# Editing a nanobody against ferrous iron transport protein A

A tryptophan, with its broad indole ring, is the landmark of this site on bacterial ferrous iron transport protein A. Around it lie strands and a loop that mix hydrophobic and polar side chains. All structures and outcomes here are computed, and none has been confirmed by experiment.

Target sequence: MEGRVVLLNGDMVGVRLNDSSYSVFRMIDQLKQVPVEIGDSFIGSLSTTGPQLLLHCRTQQWVEVRIKLARSQIAAKTKRFIRSSTPRLAH

Starting nanobody: DVQLQASGGGSVQAGGSLRLSCVASQNLSAFFYLGWYRQVPGSQRERVALIYGDFKILAGSVEGRFTISRDNAKNSIYLQMNNLKPEDSAVYYCRAVSDGIYWGQGTQVTVSS

The predicted pose of the binder on its target:
């Protein structure tokens, strides 16, 4: 499954999926920062909440993520979810 | 409170082998990601190997030479390092991720030519 990045807020990433739905994931703290940009593609299990491992296509790097919102049909809900960042993983 | 204890480092000649071990204080099923990282002085830690469920990833520079594995009964993950090269010299750290991110102490690997 492929998702194209349409929204970014810090470590939160919103993607549009092939079925025109939206998912939101948080990137888990990466020692080497993956430079995510609008228009980038991710491949993986984007429609299942919880911990996932996604391929960032432009850099070919595997990214540890937590899917927070899966297959939302409502763009406004996706934007609201990203703006209202959930607490990050405890250090 | 998760604790990880890494061991198995040492000095070897190029072409040699080492096996690193990391023992967790909890069942490995508590973790979503299990892995090995390494760091040379002056550089960032870099991922060497990762286990995610049944999926395993190796860094391109070690693919075909290193193998990551787990033993759930011993709460342990391993890094088998074969055909070692001087550029593999580094401090190696195990890492486990659940609700938090946990690191083991480093174990030094030194490969002499």
């Amino acid at each position: 499954m492929e998702g194209r990045v349409v929204l970014l807020n810090g470590d939160m990433v919103g993607v549009r999926l092939n079925d025109s739905s939206y998912s939101v994931f948080r990137m888990i703290d990466q020692l080497k920062q993956v430079p995510v940009e609008i228009g980038d593609s991710f491949i993986g299990s984007l429609s299942t909440t919880g911990p996932q491992l996604l391929l960032h296509c432009r850099t070919q790097q595997w990214v540890e993520v937590r899917i927070k919102l899966a297959r939302s049909q409502i763009a406004a809900k996706t934007k609201r979810f990203i703006r209202s960042s959930t607490p990050r993983l405890a250090h | 409170d998760v604790q990880l204890q890494a061991s198995g480092g040492g000095s070897v000649q190029a072409g040699g082998s080492l096996r690193l071990s990391c023992v967790a204080s909890q069942n490995l099923s508590a973790f979503f990601y299990l892995g090995w990282y390494r760091q040379v002085p002056g550089s960032q830690r870099e991922r060497v190997a990762l286990i995610y469920g049944d999926f395993k990833i190796l860094a391109g520079s070690v693919e075909g030479r290193f193998t990551i594995s787990r033993d759930n009964a011993k709460n342990s993950i391993y890094l088998q390092m074969n055909n070692l090269k001087p550029e593999d010299s580094a401090v190696y750290y195990c890492r486990a991720v659940s609700d938090g991110i946990y690191w083991g102490q480093g174990t030094q690997v030194t490969v002499s030519s």

Numbering runs sequentially along each chain, without an antibody scheme. Every edit is on the binder, and "the parent" means the best design so far.

## 1. Tyr33→Phe, Leu50→Ala, Arg95→Leu, Gly100→Ala

These edits, spread over all three CDRs, are predicted to weaken binding sharply. The parent's Tyr33 hydrogen-bonds to the backbone of target Gln52 and Val65, Leu50 touches target Leu53, and Arg95 pairs with target Glu64; Gly100 has no steady partner. The variant has no reliable pose, and blame cannot be divided.

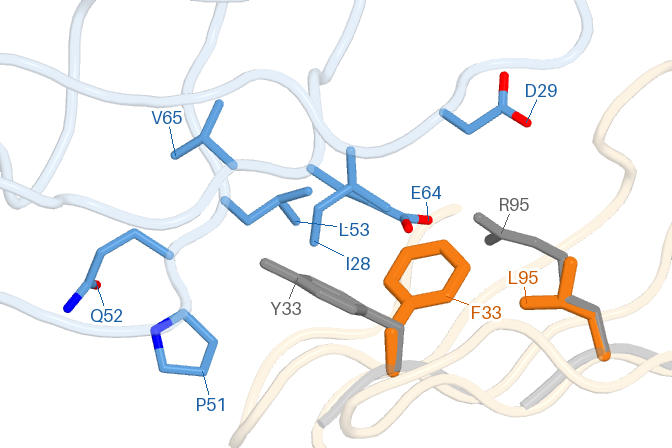
Tyr33→Phe and Arg95→Leu overlaid on the parent's pose near target Gln52 and Glu64, with old side chains gray, new ones orange and target residues blue. Each close-up shows one of several predicted models, with close polar atoms joined by dashes; the discussion ignores those that don't recur across predictions.

## 2. Tyr33→Asp, Tyr52→Ile, Ile57→Met, Arg95→Tyr

This set is expected to hurt badly, and its placement is uncertain. It removes the rings that meet target Pro51 from CDR1 and CDR2, along with the salt bridge. Asp33 might also repel target Glu64.

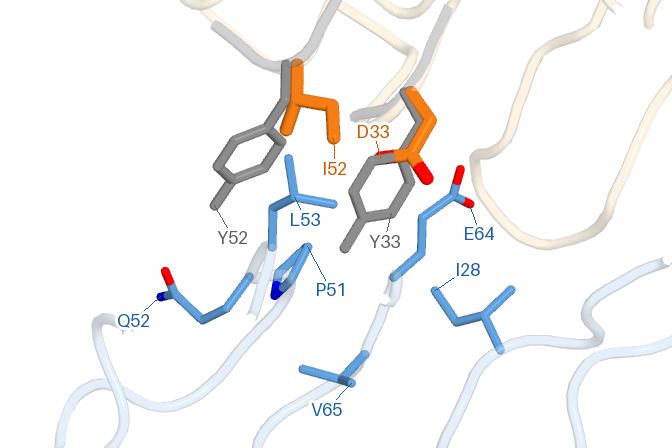
Tyr33→Asp and Tyr52→Ile overlaid on the parent's pose near target Pro51, Gln52 and Glu64.

## 3. Tyr33→Ser, Tyr52→Gly, Phe55→Ile, Ile101→Phe

Predicted affinity falls steeply, with no dependable pose. Serine and glycine probably cannot cover the surface the tyrosines did. Phe55's contact with target Leu53 and Trp62, and Ile101's with target Ile28 and Asp29, are disturbed too.

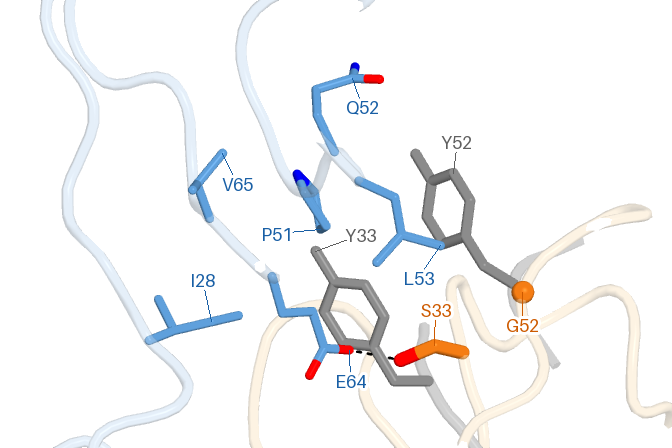
Tyr33→Ser and Tyr52→Gly beside target Pro51, Gln52 and Leu53.

## 4. Arg95→Leu

Alone, this CDR3 edit is expected to reduce affinity greatly. Leucine cannot replace arginine's salt bridge to target Glu64, and the model no longer settles on a pose. The charge pair likely anchors the interface.

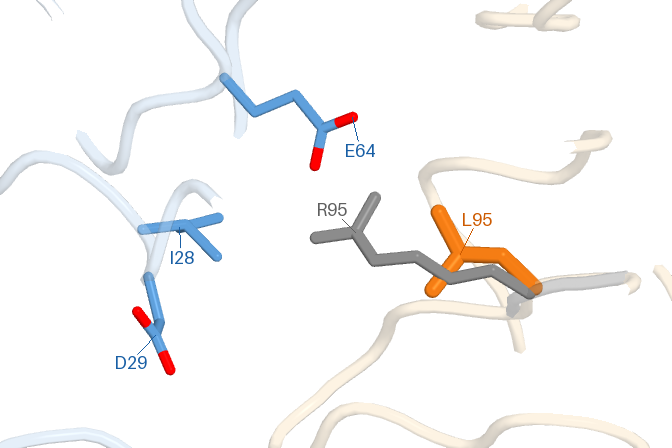
Arg95→Leu overlaid on the parent's pose near target Ile28, Asp29 and Glu64.

## 5. Leu50→Val, Tyr52→Gln

This CDR2 pair is predicted to weaken binding. Both parent residues rest against target Leu53, which a shorter valine and a polar glutamine may cover poorly. The new contacts are uncertain.

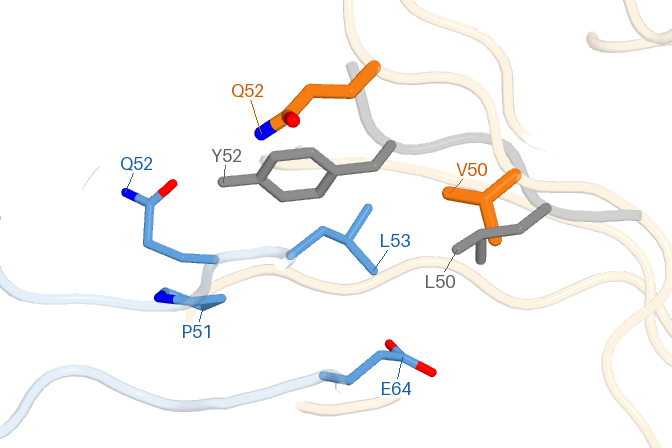
Leu50→Val and Tyr52→Gln beside target Pro51, Gln52 and Leu53.

## 6. Val97→Ile, Asp99→Tyr

Together these CDR3 edits are expected to hurt considerably. In the parent, Val97 meets target Ile28 and Asp99 only grazes target Arg66. Added bulk might crowd the loop, but no trustworthy pose shows it.

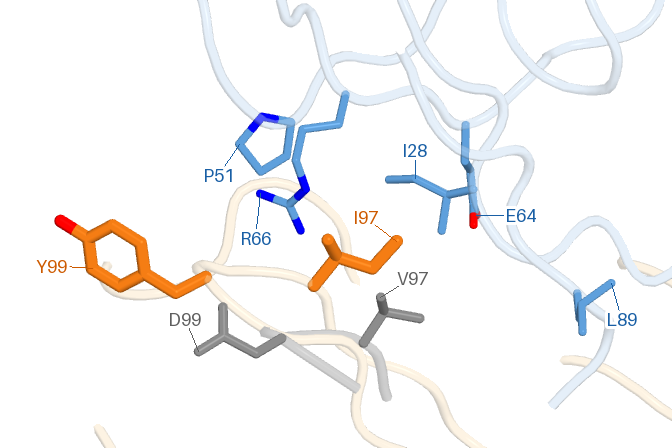
Val97→Ile and Asp99→Tyr near target Ile28 and Arg66.

## 7. Phe32→Trp, Tyr33→Arg, Ile57→Val, Ser98→Arg

The combination is predicted to weaken binding severely and leaves the pose unresolved. Arg33 swaps a ring lying against target Ile28 and Pro51 for a flexible, charged chain. Arg98 adds positive charge where serine's backbone bonds to target Arg66. Neither effect is isolated.

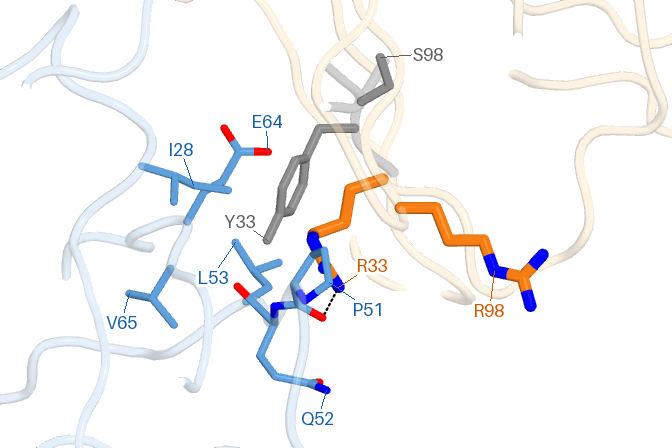
Tyr33→Arg and Ser98→Arg near target Ile28, Pro51 and Glu64.

## 8. Tyr52→Thr

This edit is expected to reduce affinity substantially. Tyrosine spans target Pro51, Gln52 and Leu53, hydrogen-bonding to Gln52 and the Pro51 backbone. Threonine keeps a hydroxyl but probably lacks the reach and flat surface, and no convincing pose emerges.

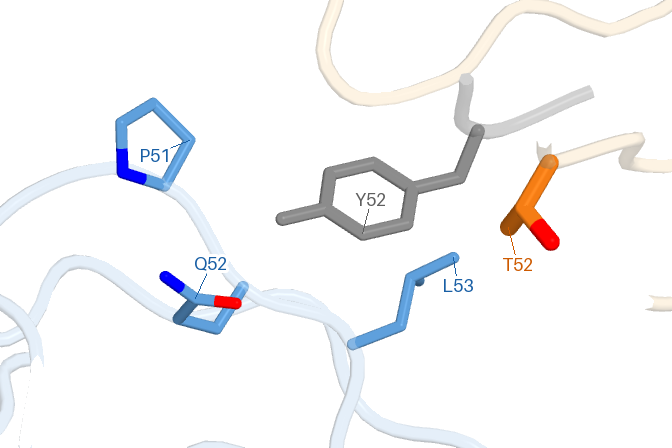
Tyr52→Thr beside target Pro51, Gln52 and Leu53.

## 9. Tyr52→Trp

Tryptophan is also expected to hurt, though less than threonine. The pose is again doubtful. Aromatic character alone seems insufficient, perhaps because the indole is too wide for this spot.

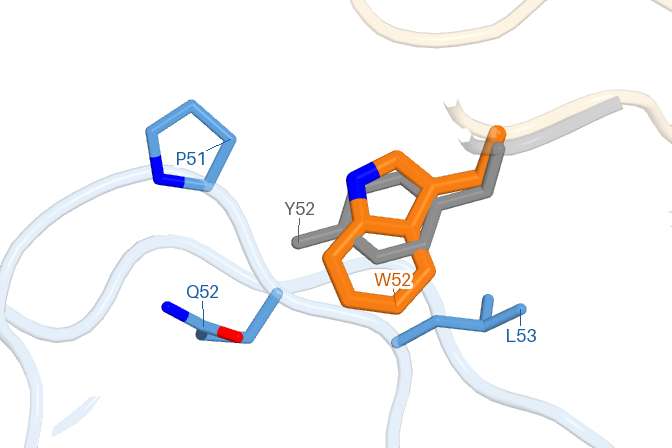
Tyr52→Trp beside target Pro51, Gln52 and Leu53.

## 10. Phe32→Ile, Ile57→Tyr

A large drop in affinity is predicted for this pair. The parent's Phe32 touches target Pro51 and its Ile57 touches target Trp62. Without a credible pose, either the lost ring in CDR1 or the added one in CDR2 could be responsible.

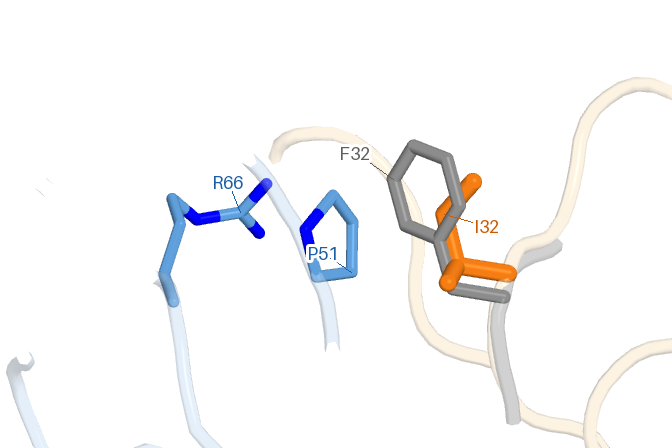
Phe32→Ile near target Pro51 and Arg66.

## 11. Tyr52→Phe, Ile57→Val

These CDR2 edits are predicted to strengthen binding, and the variant becomes the parent. Phe52 gives up tyrosine's hydrogen bonds but still lies against target Pro51, Gln52 and Leu53, while Val57 keeps contact with target Trp62. Ring shape appears to matter more than the hydroxyl, although the gain belongs to the pair.

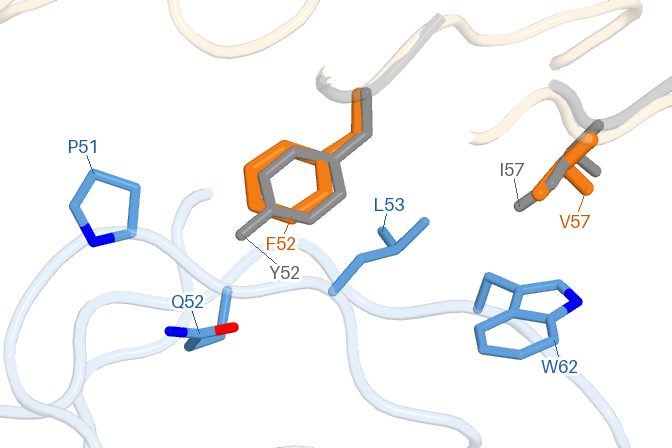
Tyr52→Phe and Ile57→Val against target Pro51, Gln52, Leu53 and Trp62.

## 12. Gly53→Arg

This CDR2 edit is expected to enhance affinity and is carried forward. Glycine had no steady contact, whereas arginine hydrogen-bonds to the backbone of target Pro51, whose carbonyl is a natural acceptor. That bond plausibly outweighs binder Ile101 losing touch with target Ile28.

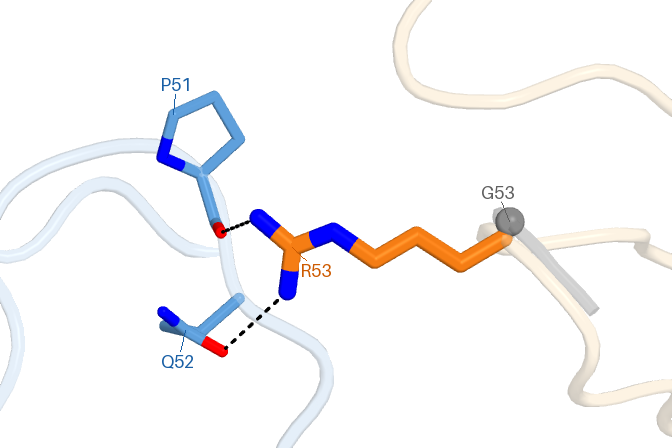
Gly53→Arg beside target Pro51 and Gln52.

## 13. Tyr33→Phe, Ser98→Asp

Predicted binding is essentially unchanged, so the parent stays. Phe33 loses the hydrogen bonds to the target backbone but retains the packing and adds target Leu53. Asp98 keeps the bond to target Arg66, which uses the binder's backbone, and binder Ile101 regains target Ile28. Gains and losses may cancel.

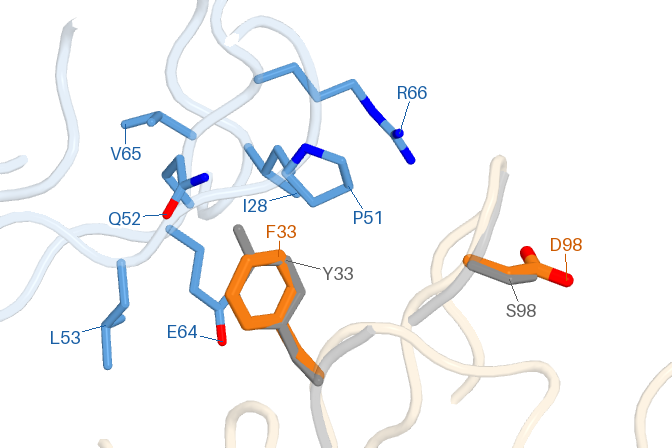
Tyr33→Phe and Ser98→Asp near target Leu53, Glu64 and Arg66.

## 14. Phe31→Asp

This CDR1 edit is expected to hurt. Unlike the phenylalanine, Asp31 contacts target Pro51, but neighboring Phe32 loses that contact. Binder Ile101 also shifts from target Gln30 to Asp29. The exchange at Pro51 may be a poor one in this parent.

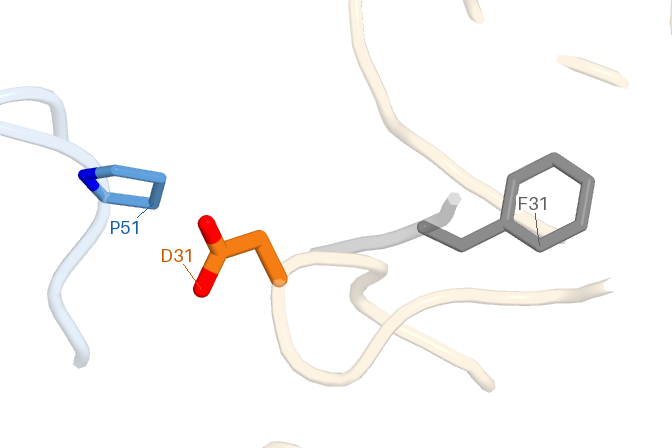
Phe31→Asp beside target Pro51, with the old binder overlaid on the new pose.

## 15. Phe55→Met

Methionine at this CDR2 position leaves expected affinity about level, and is not kept. It holds target Trp62 but lets go of target Leu53, while binder Ile101 loses target Gln30. A flexible hydrophobic chain seems an adequate substitute for the ring.

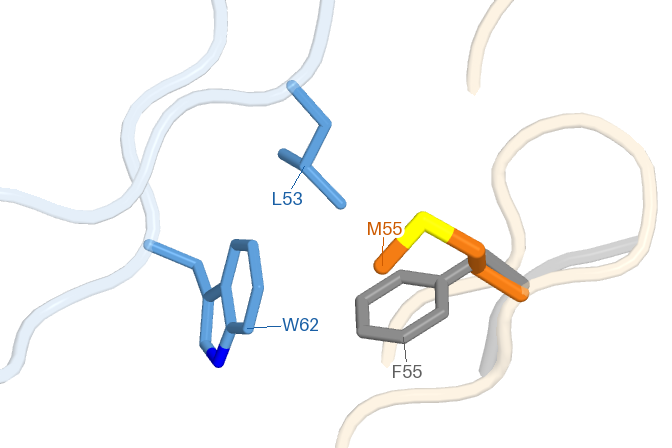
Phe55→Met beside target Leu53 and Trp62.

## 16. Tyr33→Lys, Arg53→Asn

The pair is predicted to weaken binding drastically, with no reliable pose. Lysine lacks tyrosine's flat face, and any attraction to target Glu64 apparently fails to rescue the variant. Asparagine may also be too short to bond to the backbone of target Pro51.

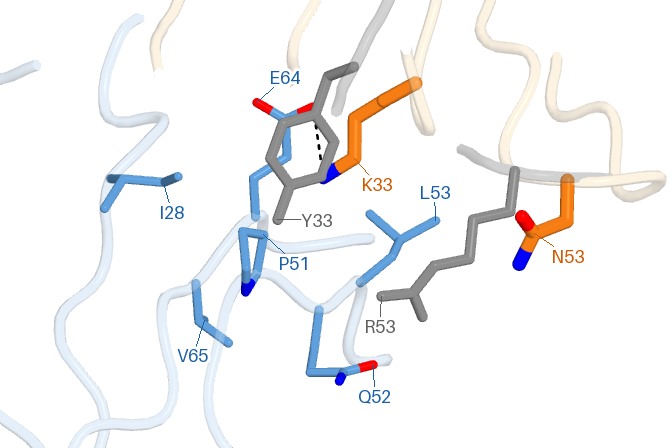
Tyr33→Lys and Arg53→Asn near target Pro51, Gln52 and Glu64.

## 17. Asp99→Asn

No real change in binding is predicted, and the parent remains. Both side chains only brush target Arg66, so the negative charge here probably contributes little.

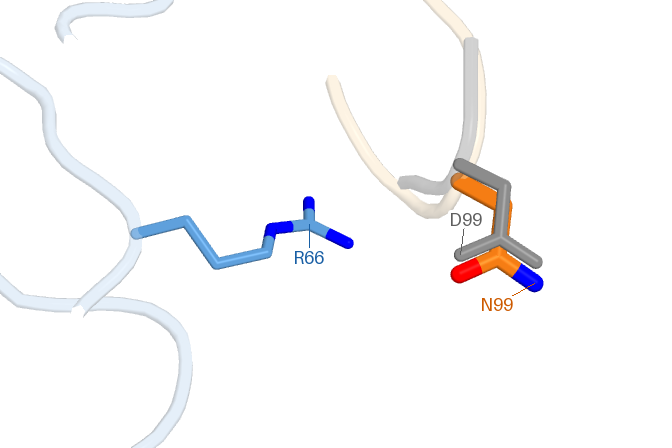
Asp99→Asn near target Arg66.

## 18. Tyr33→Leu

Leucine is expected to reduce affinity heavily. It touches only target Glu64, giving up Ile28, Pro51, Gln52 and the backbone hydrogen bonds, and binder Phe52 slips off target Pro51. New polar contacts, from binder Tyr37 and Arg47 to target Glu64 and from binder Asp99 to target Arg66, do not compensate. Position 33 seems to need a ring, beyond mere hydrophobicity.

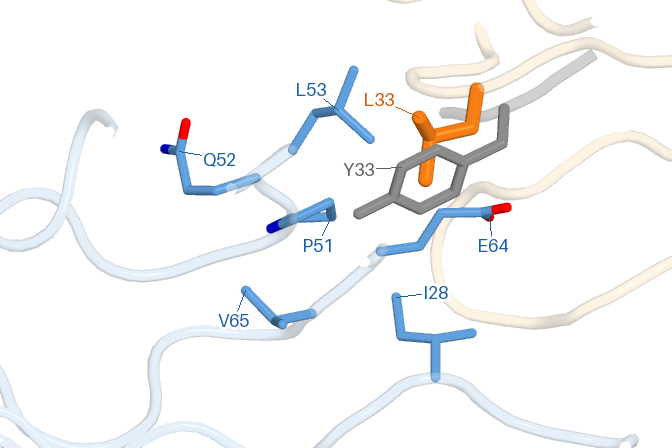
Tyr33→Leu near target Ile28, Pro51, Gln52 and Glu64.

## 19. Phe31→Asp, Tyr33→Phe, Phe55→Met, Lys56→Ile

This combination is expected to help, and it replaces the parent. Asp31 takes over target Pro51 from Phe32, Phe33 extends to target Leu53, and Met55 now reaches both Leu53 and Trp62 on the target. Binder Leu50 and Val97 gain contacts with target Glu64 and Ile28, respectively.

Position 56 has no steady contact before or after. Since Asp31 alone was unfavorable and Met55 alone neutral, context seems to matter, but the contacts do not single out a cause.

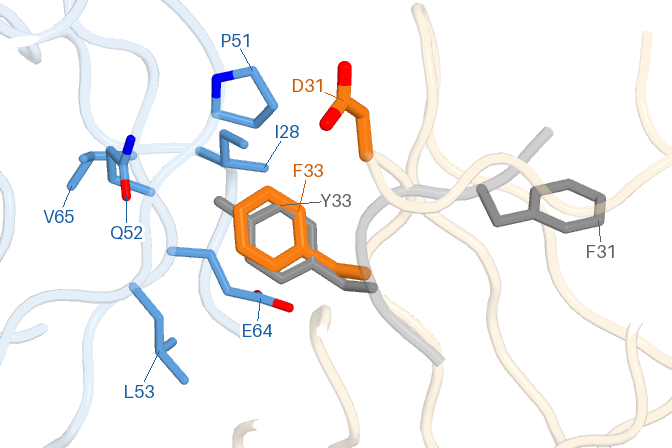
Phe31→Asp and Tyr33→Phe near target Ile28, Pro51, Leu53 and Glu64.

## The final design

Variant 19 is the best overall, with a confidently modelled interface and much stronger predicted binding than the start. It carries Phe31→Asp, Tyr33→Phe, Tyr52→Phe, Gly53→Arg, Phe55→Met, Lys56→Ile and Ile57→Val.

Final nanobody: DVQLQASGGGSVQAGGSLRLSCVASQNLSADFFLGWYRQVPGSQRERVALIFRDMIVLAGSVEGRFTISRDNAKNSIYLQMNNLKPEDSAVYYCRAVSDGIYWGQGTQVTVSS

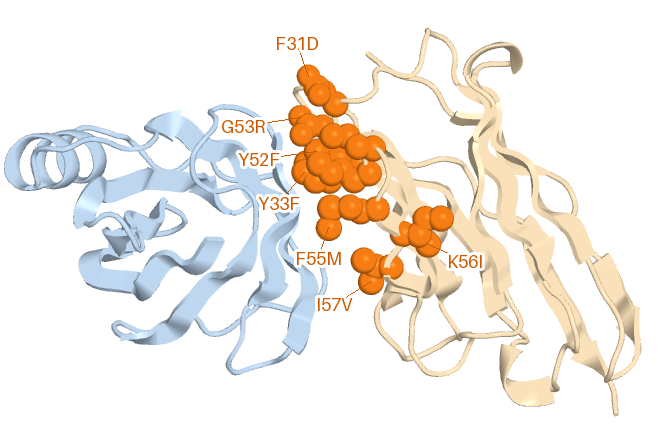
The final complex, with the target pale blue, the binder pale orange and side chains that differ from the start as orange spheres.

## What this target wants

The predictions favor six-membered aromatic rings at binder positions 33 and 52, covering target Pro51, Gln52 and Leu53; their hydroxyls appear dispensable. They also favor Arg95 opposite target Glu64 and Arg53 bonding to the backbone of target Pro51.

Around that core, the preferred design presents hydrophobic side chains: Met55 and Val57 to target Trp62, Leu50 to target Leu53, Val97 and Ile101 to target Ile28, and framework Tyr37 and Trp103 to target Leu31.

The predictions argue against leucine at 33 or 95, threonine or tryptophan at 52, and Asp31 on its own. Small or charged residues at 33 and extra bulk at 97 and 99 also look risky, though they appear only alongside other edits.